Scientist: What surface does this 75-residue minibinder cover on the phosphomevalonate dehydratase small subunit? Here are the sequences.

Target: MHLSGRQISRGVGSGKALVLDSDLSFLGGVDPESGRIKDRGTGAYNRTVRNKVLVFPGGKGSTVGSYVIYGLQANGKAPAAIVNRQTETIVATGAILAKIPLVDEVDIGVIKTGDRVTVDGDKGEVIVHKARGD

Starting binder: NKKKSREKELDEEYQKELDEMADKFAIIASKDPELLEEVKENAEITKDDKRISRTLNRAIKKAEELIKKKRRKNQ

Modelled complex:
Amino acid sequence: MHLSGRQISRGVGSGKALVLDSDLSFLGGVDPESGRIKDRGTGAYNRTVRNKVLVFPGGKGSTVGSYVIYGLQANGKAPAAIVNRQTETIVATGAILAKIPLVDEVDIGVIKTGDRVTVDGDKGEVIVHKARGD
Amino acid sequence: NKKKSREKELDEEYQKELDEMADKFAIIASKDPELLEEVKENAEITKDDKRISRTLNRAIKKAEELIKKKRRKNQ
């Protein structure tokens, strides 16, 4: 399955999707040392973002969230890529700083947690590999 | 337009925070030429997004000022 979106942060990243049910504030919602989600409203409490394709509607909260994203990368806990319905400037800037690929304006409703996803931030494309049952 | 008025109020407060973040981001980029170049390329890609573009361009300008300042100090 191929989805087209808007290029936000260049690069190519692949991994299993971790799909959140809500907007995400990186400050307070993700622990930069462990890489674990701490916001229970996401439906993914205590799941690691590390090496996942992190999928959520958009960002919210403090601009300190860009530093949390940078800290994830510095601690070796960064996601492999990010996909948003509509990204927010904090997430975009943090992803660029941390060199995490990001594509937005994607119909994220078709992506399920556990799907294998490739994010091509150089082309604005998201490739979703569904589990068996094609 | 209640949604537009509320969006503008959050814009002004949020923009101040984004400018502060951009200034700190500039310090990182001023020490990493490859990152600074990638930020410049991303600014072109995201130029139609006013907030992203403003944040990146501010960071670029500040980073270049820091590099120029270091050059003069080291000469």

Colleague: Its three helices cover a largely uncharged helical patch, including target S66, Y67, Y70, T89, T93, I96 and L97, and a neighboring stretch from target R6 to R10. All the structures and binding effects I describe are computed predictions, with no laboratory measurement behind them. We compare each mutant with the baseline, the best design so far.

Scientist: Binder F25, in helix 1, rests against target T93 and L97. Tell me whether F25E leaves binding better or worse.

Colleague: Better, as predicted, so this becomes the baseline. E25 keeps the L97 contact and hydrogen-bonds to target S66 and T93. The carboxylate probably gives those hydroxyls partners that a phenyl ring cannot offer.

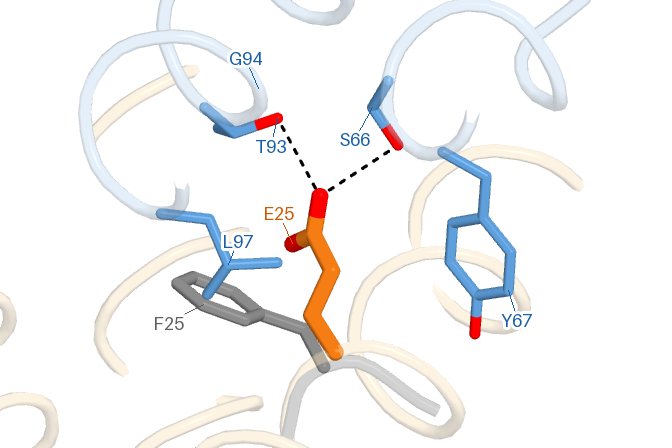
F25E, with the old side chain gray, the new one orange, and target residues including S66, T93 and L97 blue. These views use one predicted model apiece and draw its polar contacts as dashes; only those that persist from model to model count as bonds in the text.

Scientist: Binder E38 in helix 2 grazes target K99, and L56 in helix 3 sits against target T93 and I96. Estimate whether E38Q+L56F improves, impairs or maintains binding.

Colleague: It likely impairs it severely, and no reliable binding pose emerges. The larger ring may crowd the target helix, though I cannot separate the two swaps.

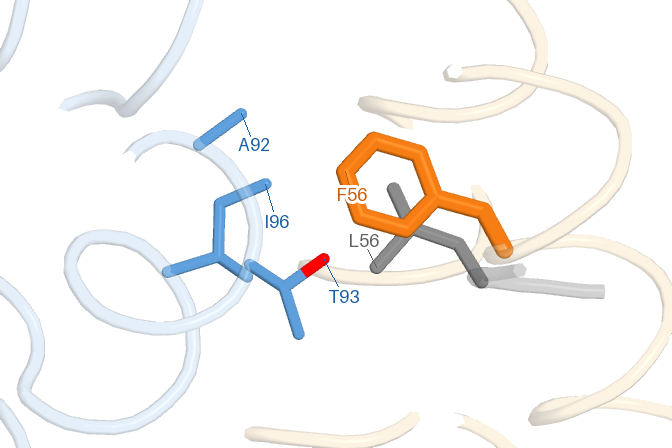
L56F beside target A92, T93 and I96.

Scientist: Binder L35, in helix 2, contacts target L97 and K99. Good or bad for binding: L35F?

Colleague: Very bad, in the prediction. The binder's placement becomes uncertain, so I can only suggest that a rigid ring fits poorly in the space leucine fills.

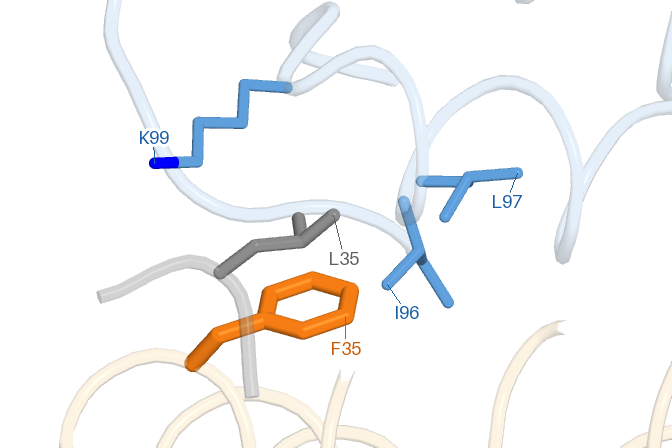
L35F near target I96, L97 and K99.

Scientist: Binder E25 has those hydrogen bonds to target S66 and T93. Can the E25I mutant out-bind the baseline?

Colleague: No, it is predicted to fall short. Isoleucine still touches target L97 but makes neither bond. Both phenylalanine and isoleucine trail glutamate, suggesting that this spot rewards a hydrogen-bond acceptor.

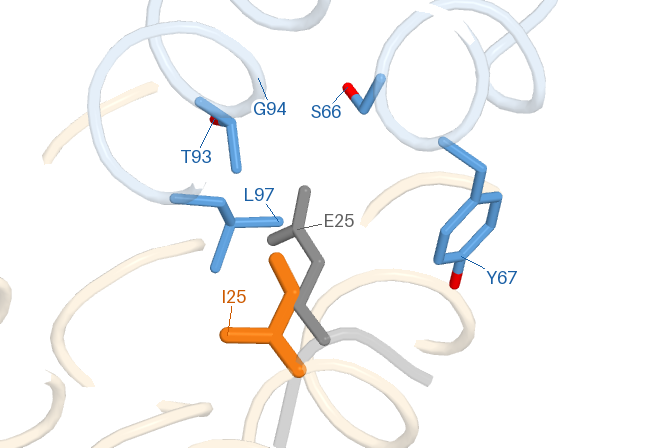
E25I with target S66, T93 and L97.

Scientist: Binder T46, in helix 2, leans on target I8. What is your verdict on T46F: a help, a hindrance or neither?

Colleague: A major hindrance to modelled binding, leaving no dependable pose. There may be too little room beside the target strand for a ring.

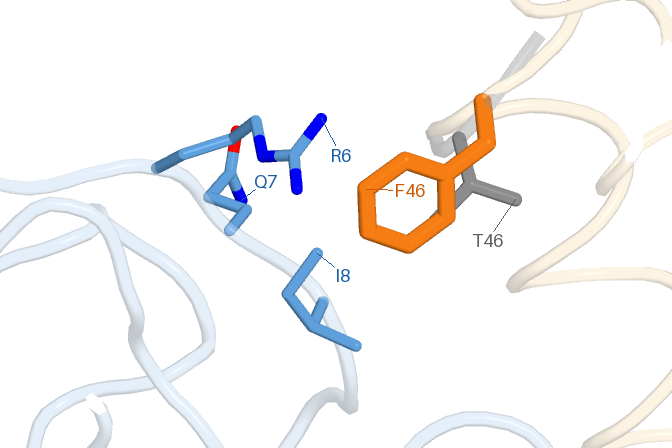
T46F, overlaid on the earlier design's pose, beside target R6, Q7 and I8.

Scientist: Binder M21 in helix 1 touches target T63, S66 and I90, while I52 in helix 3 meets target T89 and A92. Is M21G+I52V better, worse or the same?

Colleague: Far worse, by prediction, and the complex cannot be placed with confidence. Both swaps remove packing surface, and glycine can also destabilize a helix, so either may contribute.

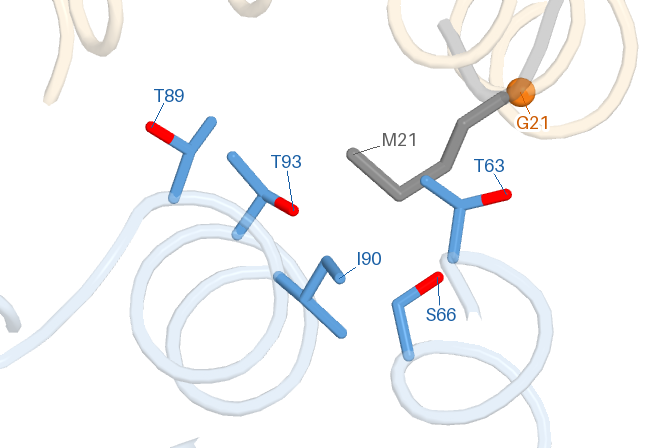
M21G, overlaid on the earlier design's pose, near target T63, S66 and I90.

Scientist: In helix 2, binder I45 lies against target Q7 and R10, and T46 against target I8. Does I45W+T46F leave binding better or worse?

Colleague: Predicted binding is much worse, with no trustworthy pose. T46F already does that alone, so this says little about tryptophan at binder position 45.

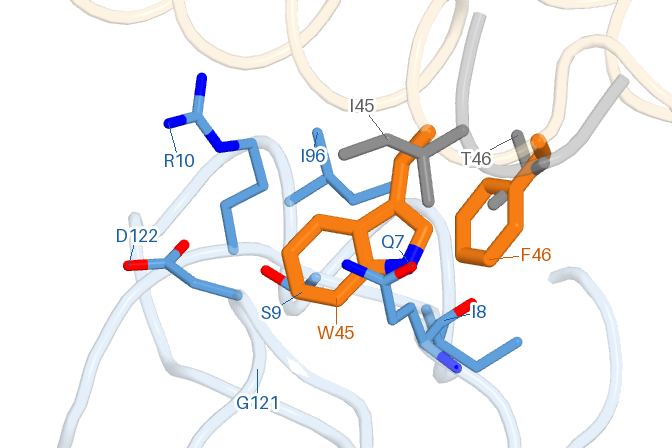
I45W+T46F, overlaid on the earlier design's pose, with target Q7, I8 and R10.

Scientist: Binder E17, in helix 1, only brushes target T63. Would you estimate that E17H improves, impairs or maintains binding?

Colleague: It is expected to impair it. Histidine reaches target S62 and I90, while binder M21 loses target T63 and picks up Y67. The contacts do not clearly explain the decline.

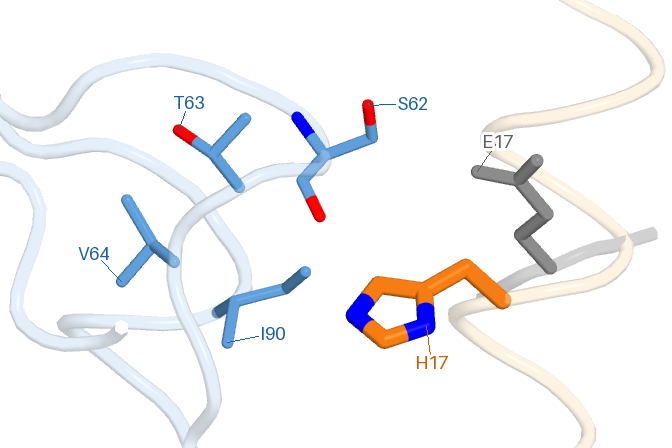
E17H near target S62, T63 and I90.

Scientist: In helix 2, binder E41 forms a salt bridge with target R10. Binder N42 hydrogen-bonds to that arginine's backbone and touches target I96. Is E41I+N42Q good or bad for binding?

Colleague: Neither, as modelled, so the baseline stays. Both new side chains lie against R10, and binder E38 takes over the salt bridge. Q42 also touches target S9 and I96 but lacks the backbone bond. Gains and losses may cancel.

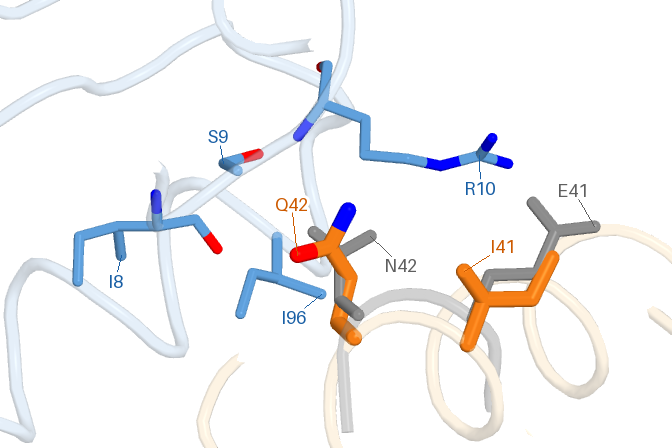
E41I+N42Q with target S9, R10 and I96.

Scientist: So binder E41 still pairs with target R10, while R51 in helix 3 skims target T89. Can E41L+R51Q out-bind the baseline?

Colleague: Yes, the prediction says it can, and both swaps carry forward. Binder L41 and N42 nestle against R10, E38 supplies the salt bridge, and Q51 still only skims T89. Leucine may suit the arginine's hydrocarbon stem, though neither swap is tried alone.

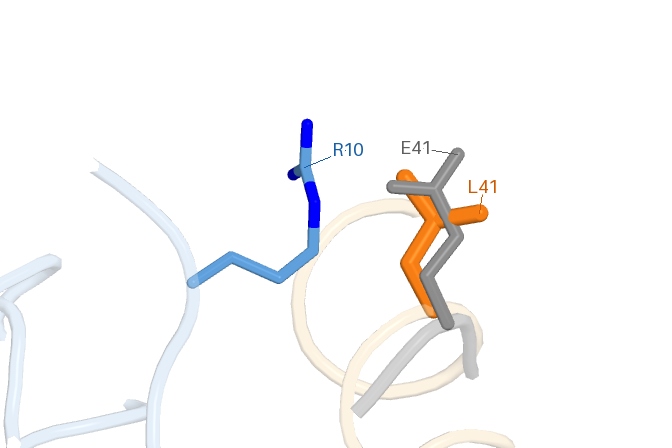
E41L beside target R10.

Scientist: Binder D11, in the opening loop, and E12, in helix 1, make no lasting target contact. Is D11T+E12P a help, a hindrance or neither?

Colleague: A predicted help, and this mutant becomes the baseline. Neither new residue holds onto the target, but binder R6 now meets target Q86, and binder E7 hydrogen-bonds to the backbone and side chain of target T89. Threonine followed by proline often suits the start of a helix, so the pair may steer the preceding loop toward the target.

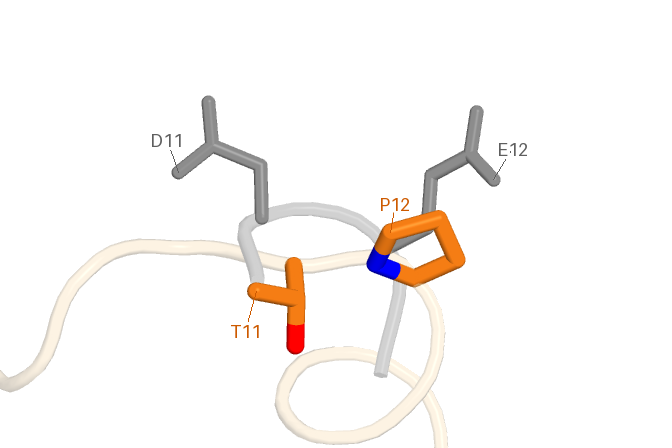
D11T+E12P, with no target residue near enough to draw.

Scientist: Binder K4, in that loop, grazes target Q86, and binder I52 rests on target T89 and A92. Is K4D+I52V better, worse or the same?

Colleague: Worse, as computed. V52 keeps both neighbors, but D4 has no stable contact. Binder E7 loses its T89 bonds, although E9 picks up the backbone one, and binder R6 leaves Q86 and approaches the target's own R6. The loop shift and charge repulsion may hurt, as may valine's smaller size.

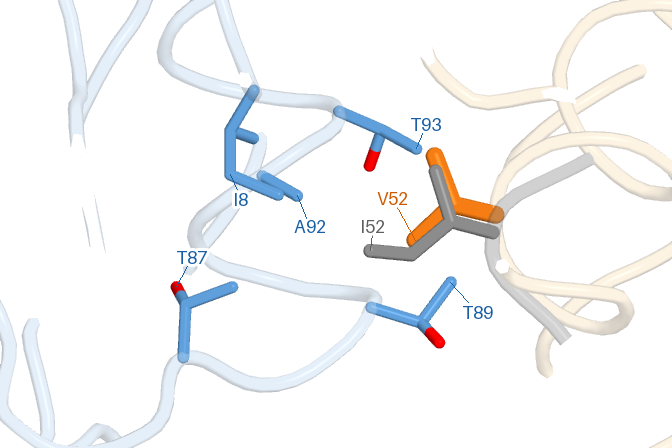
I52V near target T89, A92 and T93.

Scientist: Binder I28, in helix 1, touches target Y70 and L97, and binder E38 pairs with target R10. Tell me whether I28W+E38Q makes binding better or worse.

Colleague: Far worse in the prediction. W28 contacts target Y67 and Y70 but leaves L97, and Q38 trades the salt bridge for contact with target K99. Binder E7 also loses its T89 bonds. Added bulk or lost charge could be responsible; both mutants containing E38Q fare very poorly, but neither isolates it.

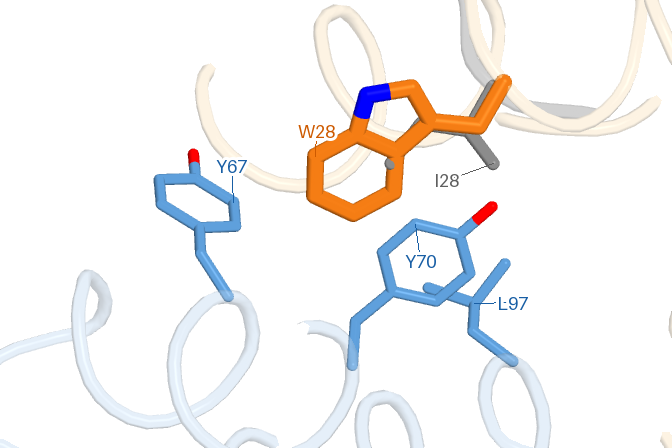
I28W with target Y67, Y70 and L97.

Scientist: Binder E25 bonds to target S66 and T93, and binder L41 lies along target R10. Does E25I+L41I improve, impair or maintain binding, in your estimate?

Colleague: It likely impairs it, going by the prediction. I41 still touches R10 and I25 touches target L97, but the hydrogen bonds vanish, and binder M21 loses target S66, T89 and I90. Since E25I also hurts alone, the missing bonds are a plausible cause.

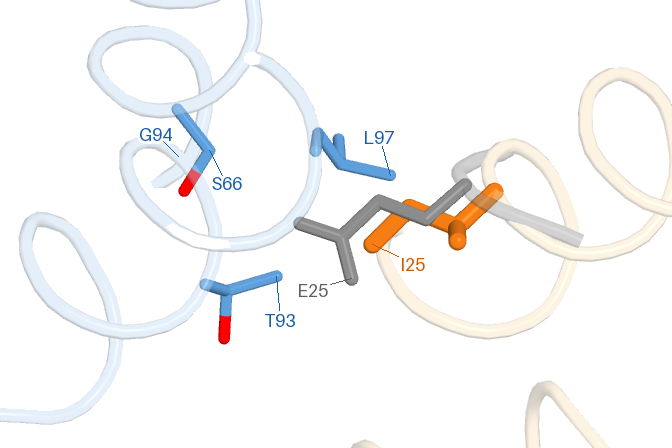
E25I beside target S66, T93 and L97.

Scientist: Binder E7 bonds to target T89, though it sits near the like charge of target E88. Binder Q51 hardly reaches T89. Good or bad: E7S+Q51W?

Colleague: Bad for predicted binding. S7 makes no lasting contact, and W51 still only grazes T89 despite its size. Serine may be too short to replace glutamate's bonds.

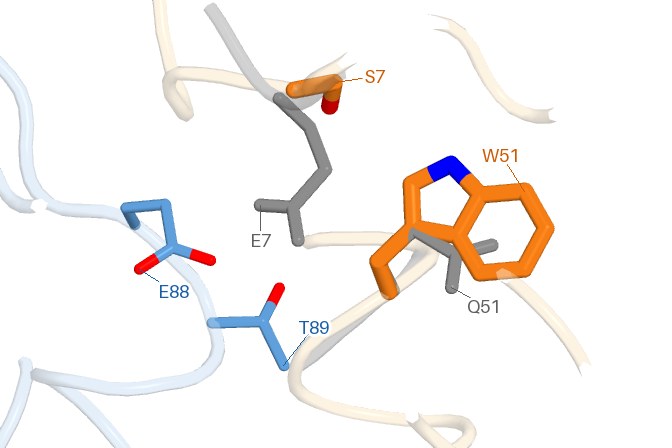
E7S+Q51W near target E88 and T89.

Scientist: Binder S5, in the opening loop, lightly touches target Q86, and V39 in helix 2 brushes target I96 and L97. Can S5D+V39M out-bind the baseline?

Colleague: No, its modelled binding falls short. Both new residues remain marginal contacts, and binder M21 loses target T89. Those small changes leave the cause unclear.

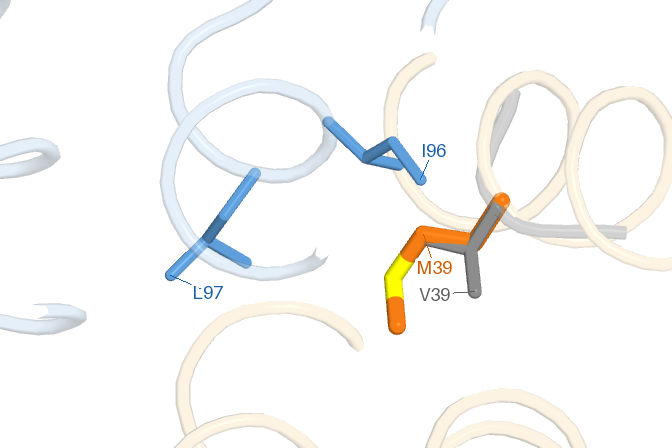
V39M beside target I96 and L97.

Scientist: Again, binder E7 hydrogen-bonds to target T89, which binder Q51 only skims. Your verdict on E7K+Q51N: help, hindrance or neither?

Colleague: A hindrance, by prediction. N51 remains peripheral, and K7 finds no steady partner, even with the opposite charge of target E88 available. Like serine, lysine gives up the T89 bonds, which seem to matter more than relieving the repulsion.

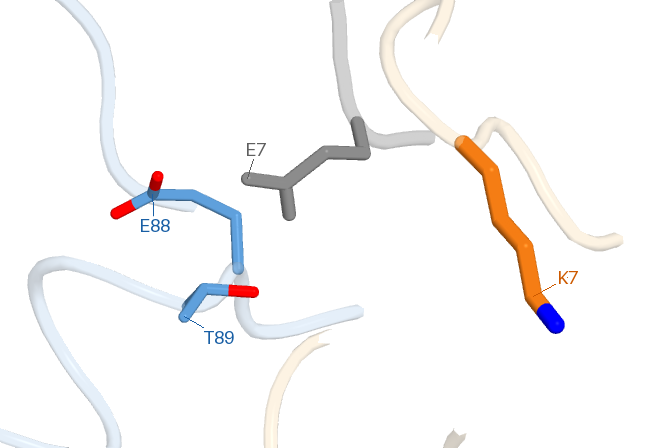
E7K with target E88 and T89.

Scientist: Which design comes out best overall?

Colleague: The one carrying D11T+E12P+F25E+E41L+R51Q. It is predicted to bind far better than the start, with a confidently modelled interface.

Final binder: NKKKSREKELTPEYQKELDEMADKEAIIASKDPELLEEVKLNAEITKDDKQISRTLNRAIKKAEELIKKKRRKNQ

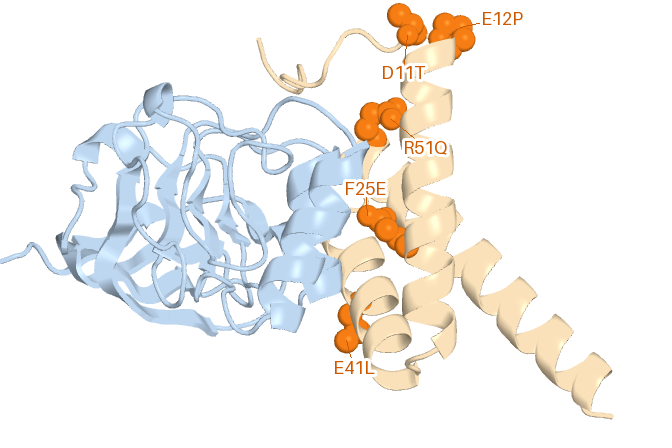
The final complex, with the target pale blue, the binder pale orange, and side chains that differ from the start as orange spheres.

Scientist: What does this target want from a binder, then?

Colleague: The predictions favor medium-sized nonpolar side chains against the target helices, as at binder L18, M21, I28, L35, I52 and L56. Within that patch they favor glutamate at binder position 25, accepting hydrogen bonds from target S66 and T93.

Around target R10, the favored arrangement has binder E38 for charge, L41 and I45 for packing, and N42 for the backbone bond. Nearby, the small binder T46 meets target I8, and binder D49 pairs with target R6. At target T89, the predictions favor hydrogen bonds from binder E7, apparently positioned with help from T11 and P12.

They argue against phenylalanine at binder positions 35 and 46, and against a hydrophobic residue at 25. Less certainly, because the swaps come in pairs, they disfavor large rings at 28 and 56, trimming 21 or 52, and giving up the glutamate at 7 or 38.